Q: What surface does this minibinder cover on its target, a PEP-CTERM protein-sorting domain-containing protein from the Telluria group?

Target: MQFFFIRSLALAALLGAGAAQAAVPYVATSAFTLQGYDNYPDSVVDVLADTGRSITLGLPTFAAEISAGRADSLQDPDSAAVLTSFSQALYEIRLNEGYRITGVKFGGTAQGMRLDGIGDVPGYAHNSLWLDYDIWHWDGDKGNVQVVNLEGQQQVGLASRPLAIDTQFSIYLSGFANMLAYGGYVYDPLGGEPTRSQSLADMNLRDVTLTFTVAAVPEPQTWTLMLAGLTALGAAAAGARKRA

Starting binder: MKRKPIPPKILLLFEAVEEVISLVLTSKGNDEKTFELKRKLYSLAKKMRKGDGEGKIDLYEVFTSLSEEVKKEIQ

Predicted starting complex, target first:
């Protein structure tokens, strides 16, 4: 039985094909470097701002994956469409010497539509959006938020508790849009076939950002030099007070 | 005297998807199992979006089974 050999060959072929398709995202900022993973094709990252104390990253592919469909009851033979969109991203963060992460924010602008079909039995349209972050570190954090039955535009966001992360960590992001469109019916008073009406549901997400707040942490040698300087100033001040 | 023709399983599929998303996203650990479950959700969501050959009944059974698996993991 050569099952292991056949399985190993198939895995090597899959890895080879994956390695040829795309380079992992990589960005360098004032406080950290960020690197994606090659098994996460939706991990495109843009550096939108870097003030030295706050770094804002844009996630256009994450937004696009959430926004890729709508539930339309007329496109379903049972007049009941259900659709789910999902996006995810995984990044490794390596802090530059002398920096720490003090907070993380994740969010964007949601835009939803619901159209309930009219009729003797009205239709129903439902949408929801979940966003989630998960910081993989001993002192990490996780959070999620849900928006339900959105009609129009809403800011949707998450913020971590205060953090003090000064070593490398990973952050996993996910989002789900779930949509139901159940058509309405108008009954024929003479007992014929009912007429169907359209229900629609969508959920779109734009301007998705991941924002890190950071602080500089002085080096131990810096503290020693500052203490030596304070000691020297103290000695000079004591010497200046001496009388002739 | 006709009733709304929507099959109950379609509504249950929507509810099952909501339940799995909620269970996975509110689970405590940040472990390999939770991460694997999120990847399974990604694959299923892509199948639903593309309208792949799996029927709504098959998807309901998949999401229900996944919900039970997640409940066992988070106890």
């Amino acid at each position: 039985m050569q099952f292991f050999f056949i399985r190993s060959l198939a895995l090597a072929a899959l890895l080879g094909a994956g390695a040829a398709q795309a380079a992992v995202p990589y960005v360098a900022t004032s406080a950290f470097t960020l690197q994606g993973y090659d098994n996460y094709p939706d991990s495109v990252v843009d550096v939108l701002a870097d003030t030295g104390r706050s770094i804002t990253l844009g996630l256009p592919t994450f937004a696009a994956e959430i926004s890729a469909g709508r539930a339309d009851s007329l496109q379903d033979p049972d007049s009941a469409a259900v659709l789910t969109s999902f996006s995810q991203a995984l990044y490794e963060i390596r802090l530059n010497e002398g920096y720490r992460i003090t907070g993380v924010k994740f969010g964007g602008t949601a835009q939803g539509m619901r159209l309930d079909g009219i009729g003797d039995v009205p239709g129903y349209a439902h949408n929801s959006l979940w966003l989630d972050y998960d910081i993989w570190h001993w002192d990490g954090d996780k959070g999620n938020v849900q928006v339900v039955n959105l009609e129009g535009q809403q800011q949707v966001g998450l913020a971590s508790r205060p953090l003090a992360i000064d070593t490398q960590f990973s952050i996993y992001l996910s989002g789900f849009a779930n949509m139901l469109a159940y058509g309405g019916y108008v009954y024929d008073p003479l007992g014929g076939e009912p007429t169907r009406s359209q229900s629609l549901a969508d959920m779109n997400l734009r301007d998705v950002t991941l924002t890190f707040t950071v602080a500089a942490v002085p080096e131990p040698q810096t503290w020693t030099l500052m203490l030596a300087g304070l000691t020297a100033l103290g000695a000079a001040a004591a010497g200046a007070r001496k009388r002739a | 005297m006709k009733r709304k023709p929507i099959p109950p399983k379609i509504l249950l599929l929507f509810e099952a998807v909501e339940e799995v998303i909620s269970l996975v996203l509110t689970s405590k650990g940040n472990d390999e199992k939770t991460f694997e479950l999120k990847r399974k959700l990604y694959s299923l969501a892509k199948k639903m979006r593309k309208g792949d050959g799996e029927g709504k009944i098959d998807l309901y059974e998949v999401f229900t089974s996944l919900s039970e698996e997640v409940k066992k993991e988070i106890q």

A: It covers a face of beta strands rich in aromatics, including the target's Phe86, Trp130, Tyr172 and Phe176, with polar residues such as Asp132 and Asn178 among them. The binder's first two helices make most of the contacts. The structures and all effects on binding are computed predictions, not measurements.

Q: How does the binder fare with R49Q and V62A?

A: The pair gives a predicted gain and is carried forward. In helix 2, Arg49 rests against the target's Leu83, whereas Gln49 lies along Thr84, Ser85 and Phe86 and hydrogen-bonds to the Thr84 backbone. An amide suits a strand's exposed backbone, and position 62 has no lasting target contact either way, so Gln49 is the likelier contributor.

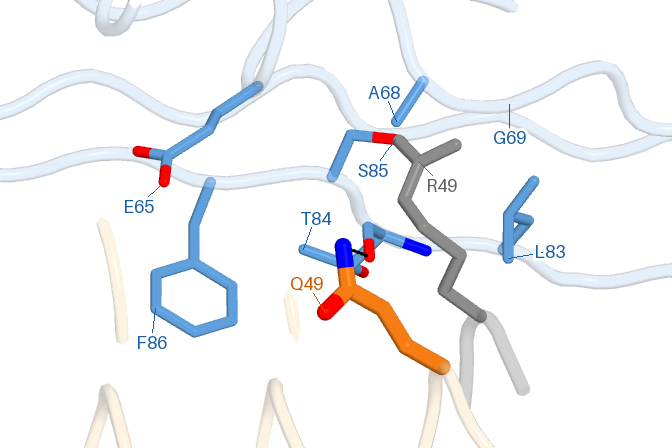
R49Q beside target Leu83, Thr84, Ser85 and Phe86, with the old side chain gray, the new one orange and target residues blue. Only one of the repeated predictions is pictured each time, with dashes for its possible hydrogen bonds; the text counts only contacts that most of the models share.

Q: What about V17A with I21W?

A: A large predicted loss follows. In helix 1 of the best design so far, Val17 touches the target's Asn178, and Ile21 nestles against its Trp130 and Phe176. The candidate has no reliable placement, so its contacts are unknown; tryptophan may be too bulky there.

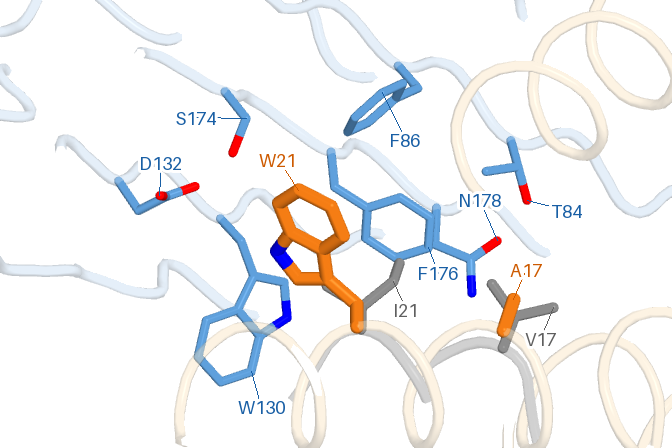
V17A and I21W near target Trp130, Phe176 and Asn178.

Q: And I21W, Y42V and E69D together?

A: They bring a large predicted loss, with no trustworthy pose. Besides changing Ile21, they remove helix 2's Tyr42, which contacts the target's Phe86, Gln88 and Phe176 and hydrogen-bonds to Tyr172 and Ser174. Glu69 makes no regular contact. The replacements' effects cannot be separated.

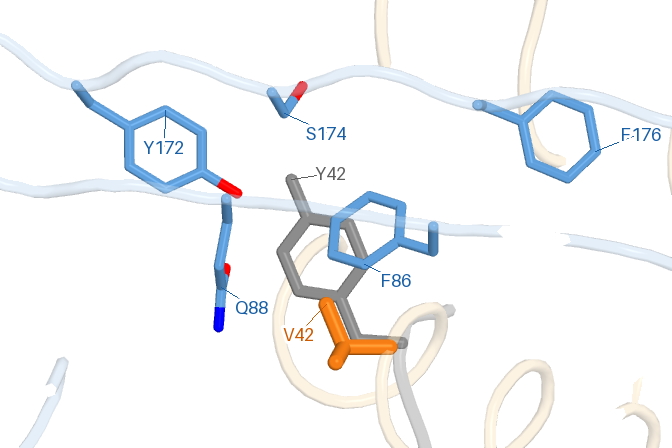
Y42V near target Phe86, Gln88, Tyr172, Ser174 and Phe176.

Q: What does E18N do alongside I21W?

A: The predicted loss is large. Glu18, in helix 1, hydrogen-bonds to the target's Ser128, Trp130, Gln146 and Asn178; the shorter Asn18 keeps only the bond to Asn178. Trp21 still meets Trp130 and Phe176, but the binder's Leu41 loses Phe176. Both reduced reach and crowding could contribute.

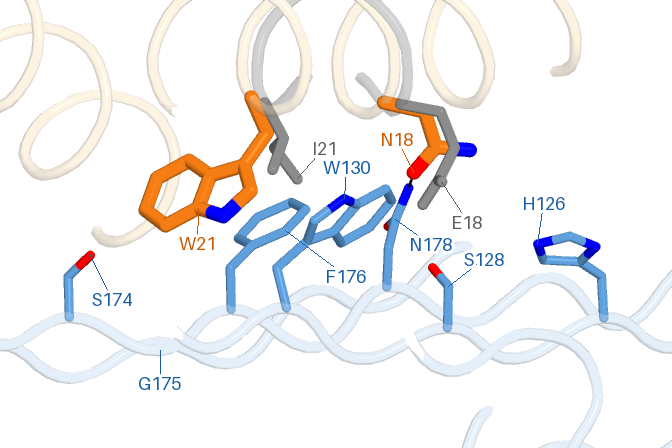
E18N and I21W near target Ser128, Trp130, Phe176 and Asn178.

Q: Suppose P7I joins E18N and I21W?

A: That makes a large predicted loss too. Pro7, in the binder's opening loop, leans on the target's Tyr182, and isoleucine would loosen that loop. The binding arrangement is too uncertain to show what Ile7 adds.

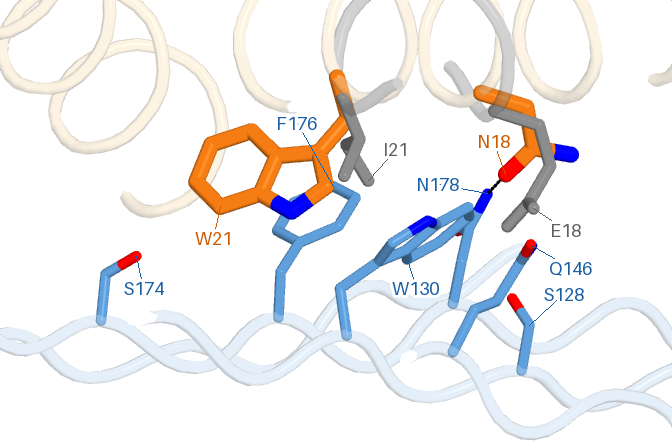
E18N and I21W near target Ser128, Trp130, Gln146 and Phe176.

Q: How about I21W with F35I?

A: This candidate shows a large predicted loss. In helix 2, Ile35 retains Phe35's contacts with the target's Trp136 and Tyr172. Trp21 spreads beyond Trp130 and Phe176 to Phe86 and Ser174, but the binder shifts: its Glu18 loses hydrogen bonds to Trp130 and Gln146, and its Lys38 loses a salt bridge to Asp134. Extra bulk seems to come at the expense of polar pairings.

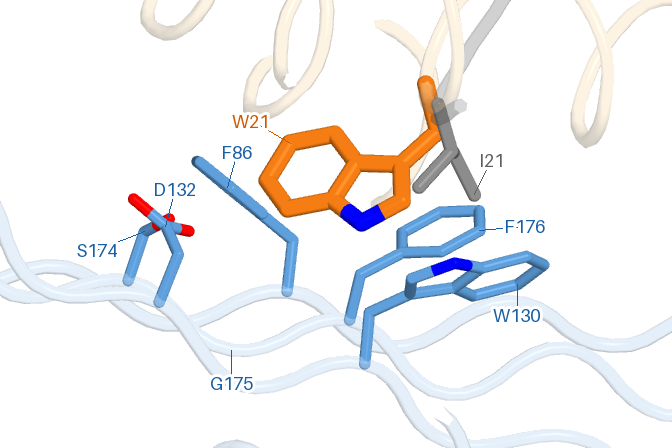
I21W near target Phe86, Trp130, Ser174 and Phe176.

Q: What comes of E18N, I21W and E61K?

A: The result is a large predicted loss. Asn18 bonds only to the target's Asn178, Trp21 keeps Phe176 but not Trp130, and the binder's Ser22 also leaves Trp130. Position 61, in helix 3, stays clear of the target, so the trouble probably lies in helix 1.

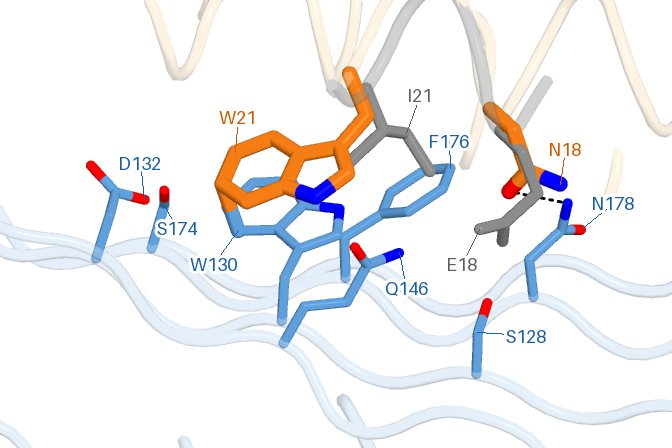
E18N and I21W near target Ser128, Trp130, Gln146, Phe176 and Asn178.

Q: And K38E with Y42H, both in helix 2?

A: They produce a predicted loss. Lys38 forms salt bridges with the target's Asp132 and Asp134; Glu38 hydrogen-bonds to Ser174 but puts negative charge beside Asp132. His42 keeps most of the tyrosine's packing, trading bonds to Tyr172 and Ser174 for one to Gln88. Charge repulsion is a plausible cause, though it isn't isolated.

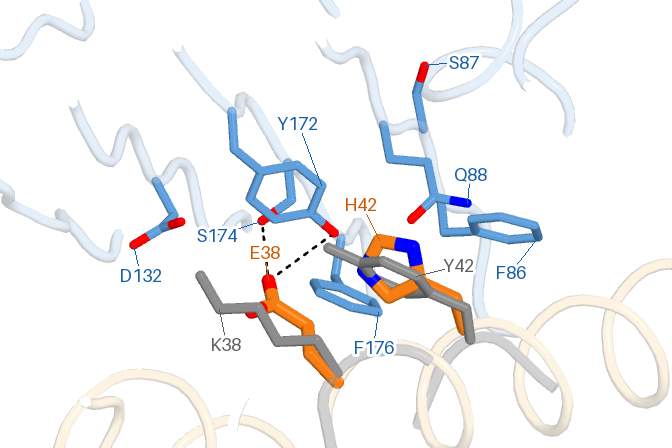
K38E and Y42H near target Gln88, Asp132, Tyr172 and Ser174.

Q: What happens with F14H and L25I in helix 1?

A: A loss is predicted. Phe14 lies against the target's His126, Asn178, Met179 and Leu180; His14 hydrogen-bonds to His126 and Asn178 but lets go of Met179. Ile25 keeps the leucine's contacts with Trp130, Asp132 and Phe176 and adds Asn144, while the binder's Lys38 loses Asp134. These contacts don't single out a cause.

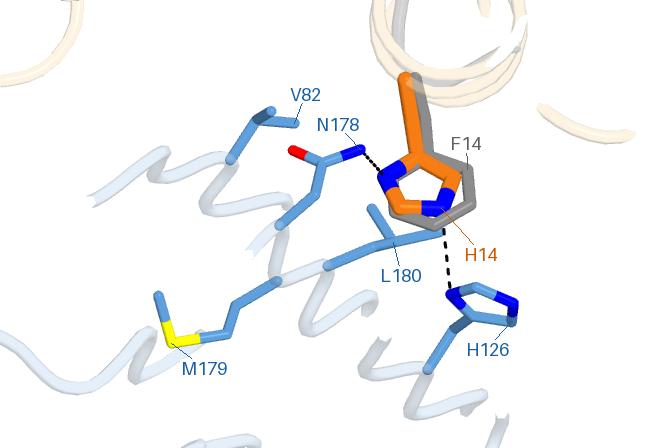
F14H near target His126, Asn178, Met179 and Leu180.

Q: What about S22P and L25A?

A: These come out as a predicted loss. Pro22 touches the target's Trp130 as Ser22 does, but proline tends to distort helices. Ala25 keeps only Trp130, falling short of Asp132 and Phe176. The binder moves, and its Glu18 loses bonds to Trp130 and Gln146. Helix strain or thinner packing could be responsible.

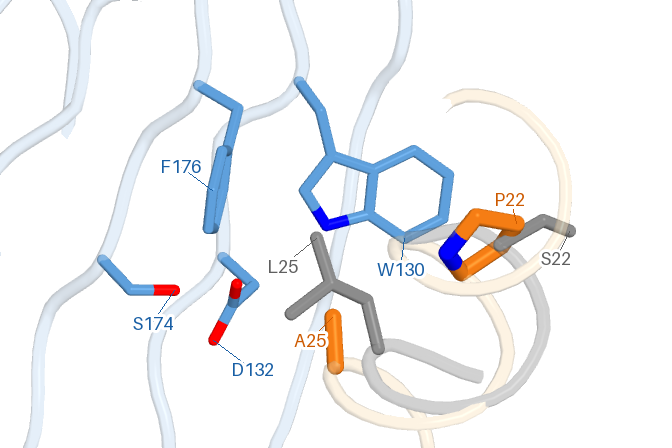
S22P and L25A near target Trp130, Asp132 and Phe176.

Q: How do F14D, Y42V and G55K fare?

A: Together they give a predicted gain and become the best design so far. Asp14 hydrogen-bonds to the target's His126 and touches Leu180, giving up much of the ring's packing. Val42 sheds the tyrosine's hydrogen bonds but keeps Phe86, Gln88 and Phe176, and the binder's Ala45 now reaches Phe176. A smaller residue at 42 may let helix 2 settle closer, though no replacement can take sole credit. Position 55 has no stable target contact.

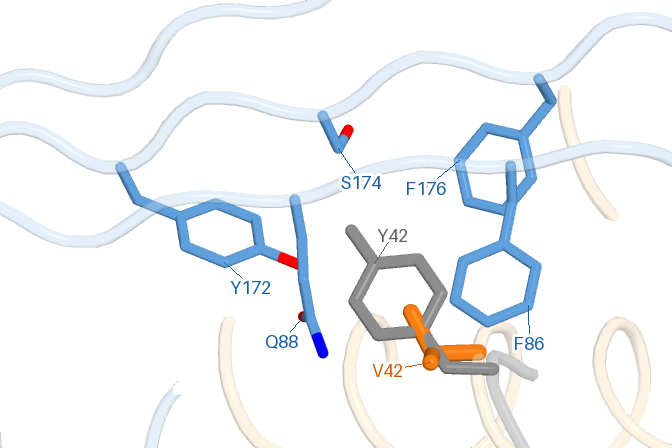
Y42V near target Phe86, Gln88, Tyr172 and Phe176.

Q: And I6V with E18Q?

A: The predicted loss is large, and no dependable pose emerges. Ile6, in the opening loop, has no persistent contact at this stage, which points toward position 18. Glutamine matches glutamate's length but is neutral and replaces an accepting oxygen with a donor group, perhaps upsetting the bonds to the target's Ser128, Trp130, Gln146 and Asn178.

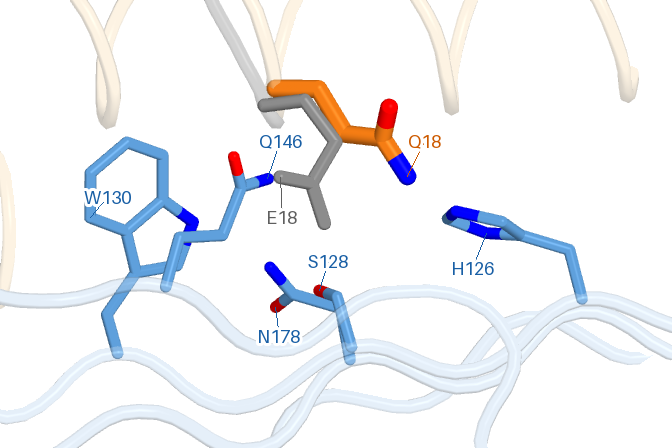
E18Q, laid onto the earlier design's pose, near target Ser128, Trp130, Gln146 and Asn178.

Q: What do D31S and R39L do?

A: They yield a predicted gain, and both are kept. Asp31, early in helix 2, sits near the target's like-charged Asp134. Ser31 hydrogen-bonds to it instead and retains contact with Trp136, while the binder's Gly29 gains a backbone bond to Lys142. Position 39 only grazes the target before and after, so relieved repulsion is the more likely explanation.

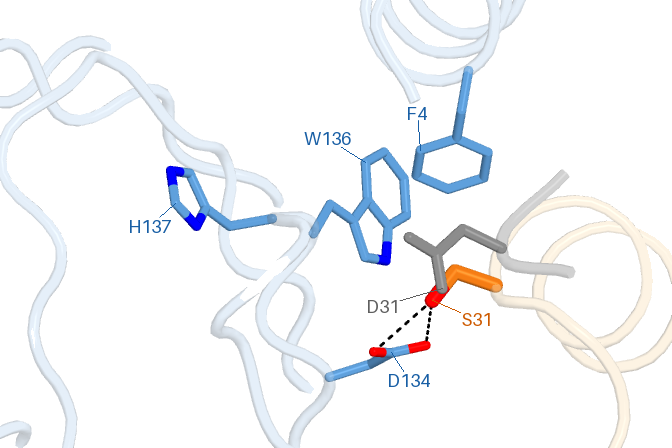
D31S near target Asp134 and Trp136.

Q: What about D14F with E69D?

A: This is a predicted gain, making a new best design so far. Asp14's hydrogen bonds to the target's His126 and Asn178 give way to a ring spanning Val82, His126, Asn178, Met179 and Leu180. Position 69 stays off the interface, so broader packing probably explains it, although contacts near the target's Asp76 also rearrange. The earlier gain may have come despite F14D.

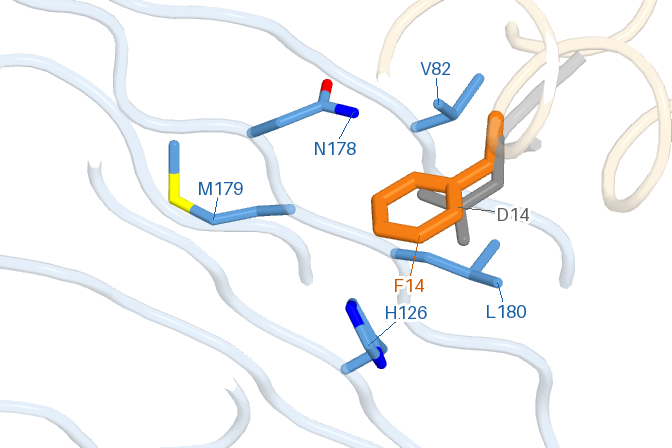
D14F near target Val82, His126, Asn178, Met179 and Leu180.

Q: How does E18N pair with M48L?

A: It gives a large predicted loss. Asn18 keeps the bond to the target's Asn178 and touches Trp130, but loses Ser128. In helix 2, Met48 contacts Val82 and Thr84, with a backbone hydrogen bond to the latter; the branched Leu48 merely touches Thr84. Both new side chains may lack the necessary reach.

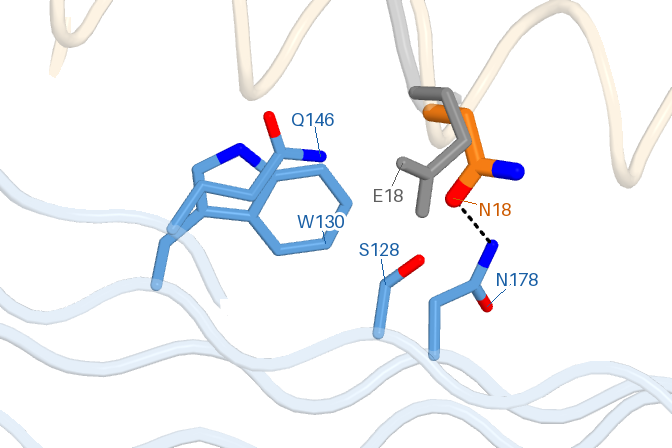
E18N near target Ser128, Trp130 and Asn178.

Q: And E18N, I21W and L41N?

A: Here the prediction is a large loss, without a credible placement. Along with the changes at 18 and 21, a polar amide replaces helix 2's Leu41, which rests on the target's Phe176. That should suit an aromatic face poorly, but its share is unknown.

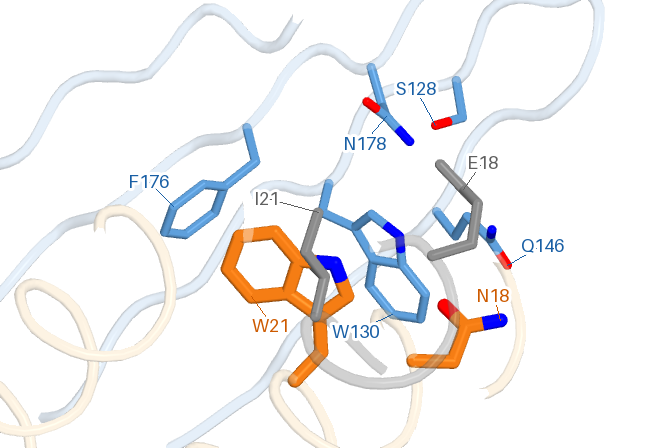
E18N and I21W, laid onto the earlier design's pose, near target Ser128, Trp130, Phe176 and Asn178.

Q: What about I21W with K56F?

A: A large loss is predicted. In helix 3, Lys56 hydrogen-bonds to the backbone of the target's Val82, while Phe56 finds no lasting partner. Trp21 still touches Trp130 and Phe176, but the binder shifts and its Leu25 and Leu41 both leave Phe176, again suggesting crowding.

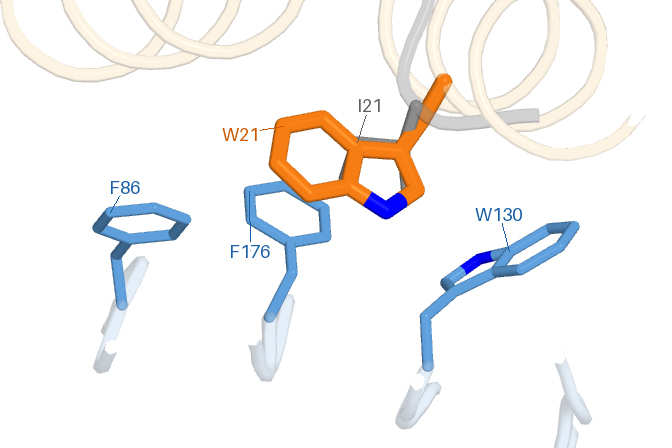
I21W near target Phe86, Trp130 and Phe176.

Q: Which design is best overall?

A: The one carrying D31S, R39L, Y42V, Q49 from R49Q, G55K, V62A and E69D, with Phe14 restored. It shows a large predicted gain over the start, and its interface is confidently modelled.

Final binder: MKRKPIPPKILLLFEAVEEVISLVLTSKGNSEKTFELKLKLVSLAKKMQKGDGEKKIDLYEAFTSLSEDVKKEIQ

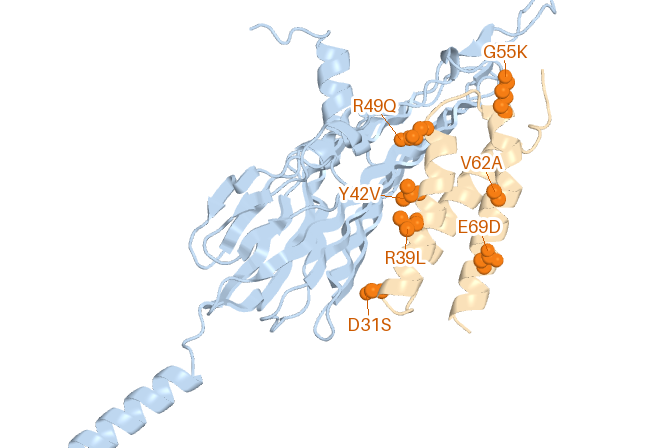
The whole final complex, with the target pale blue, the binder pale orange and side chains differing from the start as orange spheres.

Q: What does this target want from a binder?

A: The predictions favor moderately sized hydrophobic side chains on its aromatic face: the binder's Ile21 and Leu25 against Trp130 and Phe176, and Leu41, Val42 and Ala45 around Phe176 and Phe86. Flanking these, binder Phe14 covers the target's His126 and Leu180, Phe35 meets Trp136 and Tyr172, and Met48 reaches Val82.

For polar contacts, they favor glutamate at binder position 18, bonding to the target's Ser128 and Asn178, with lysine at 38 and serine at 31 facing its Asp132 and Asp134. Gln49 and Lys56 lie along the target strand running from Val82 to Phe86.

They disfavor tryptophan at 21, asparagine or glutamine at 18, and negative charge facing Asp132 or Asp134. Because replacements always come in groups, these preferences are inferences, best supported at 18 and 21, where large predicted losses recur with different companions.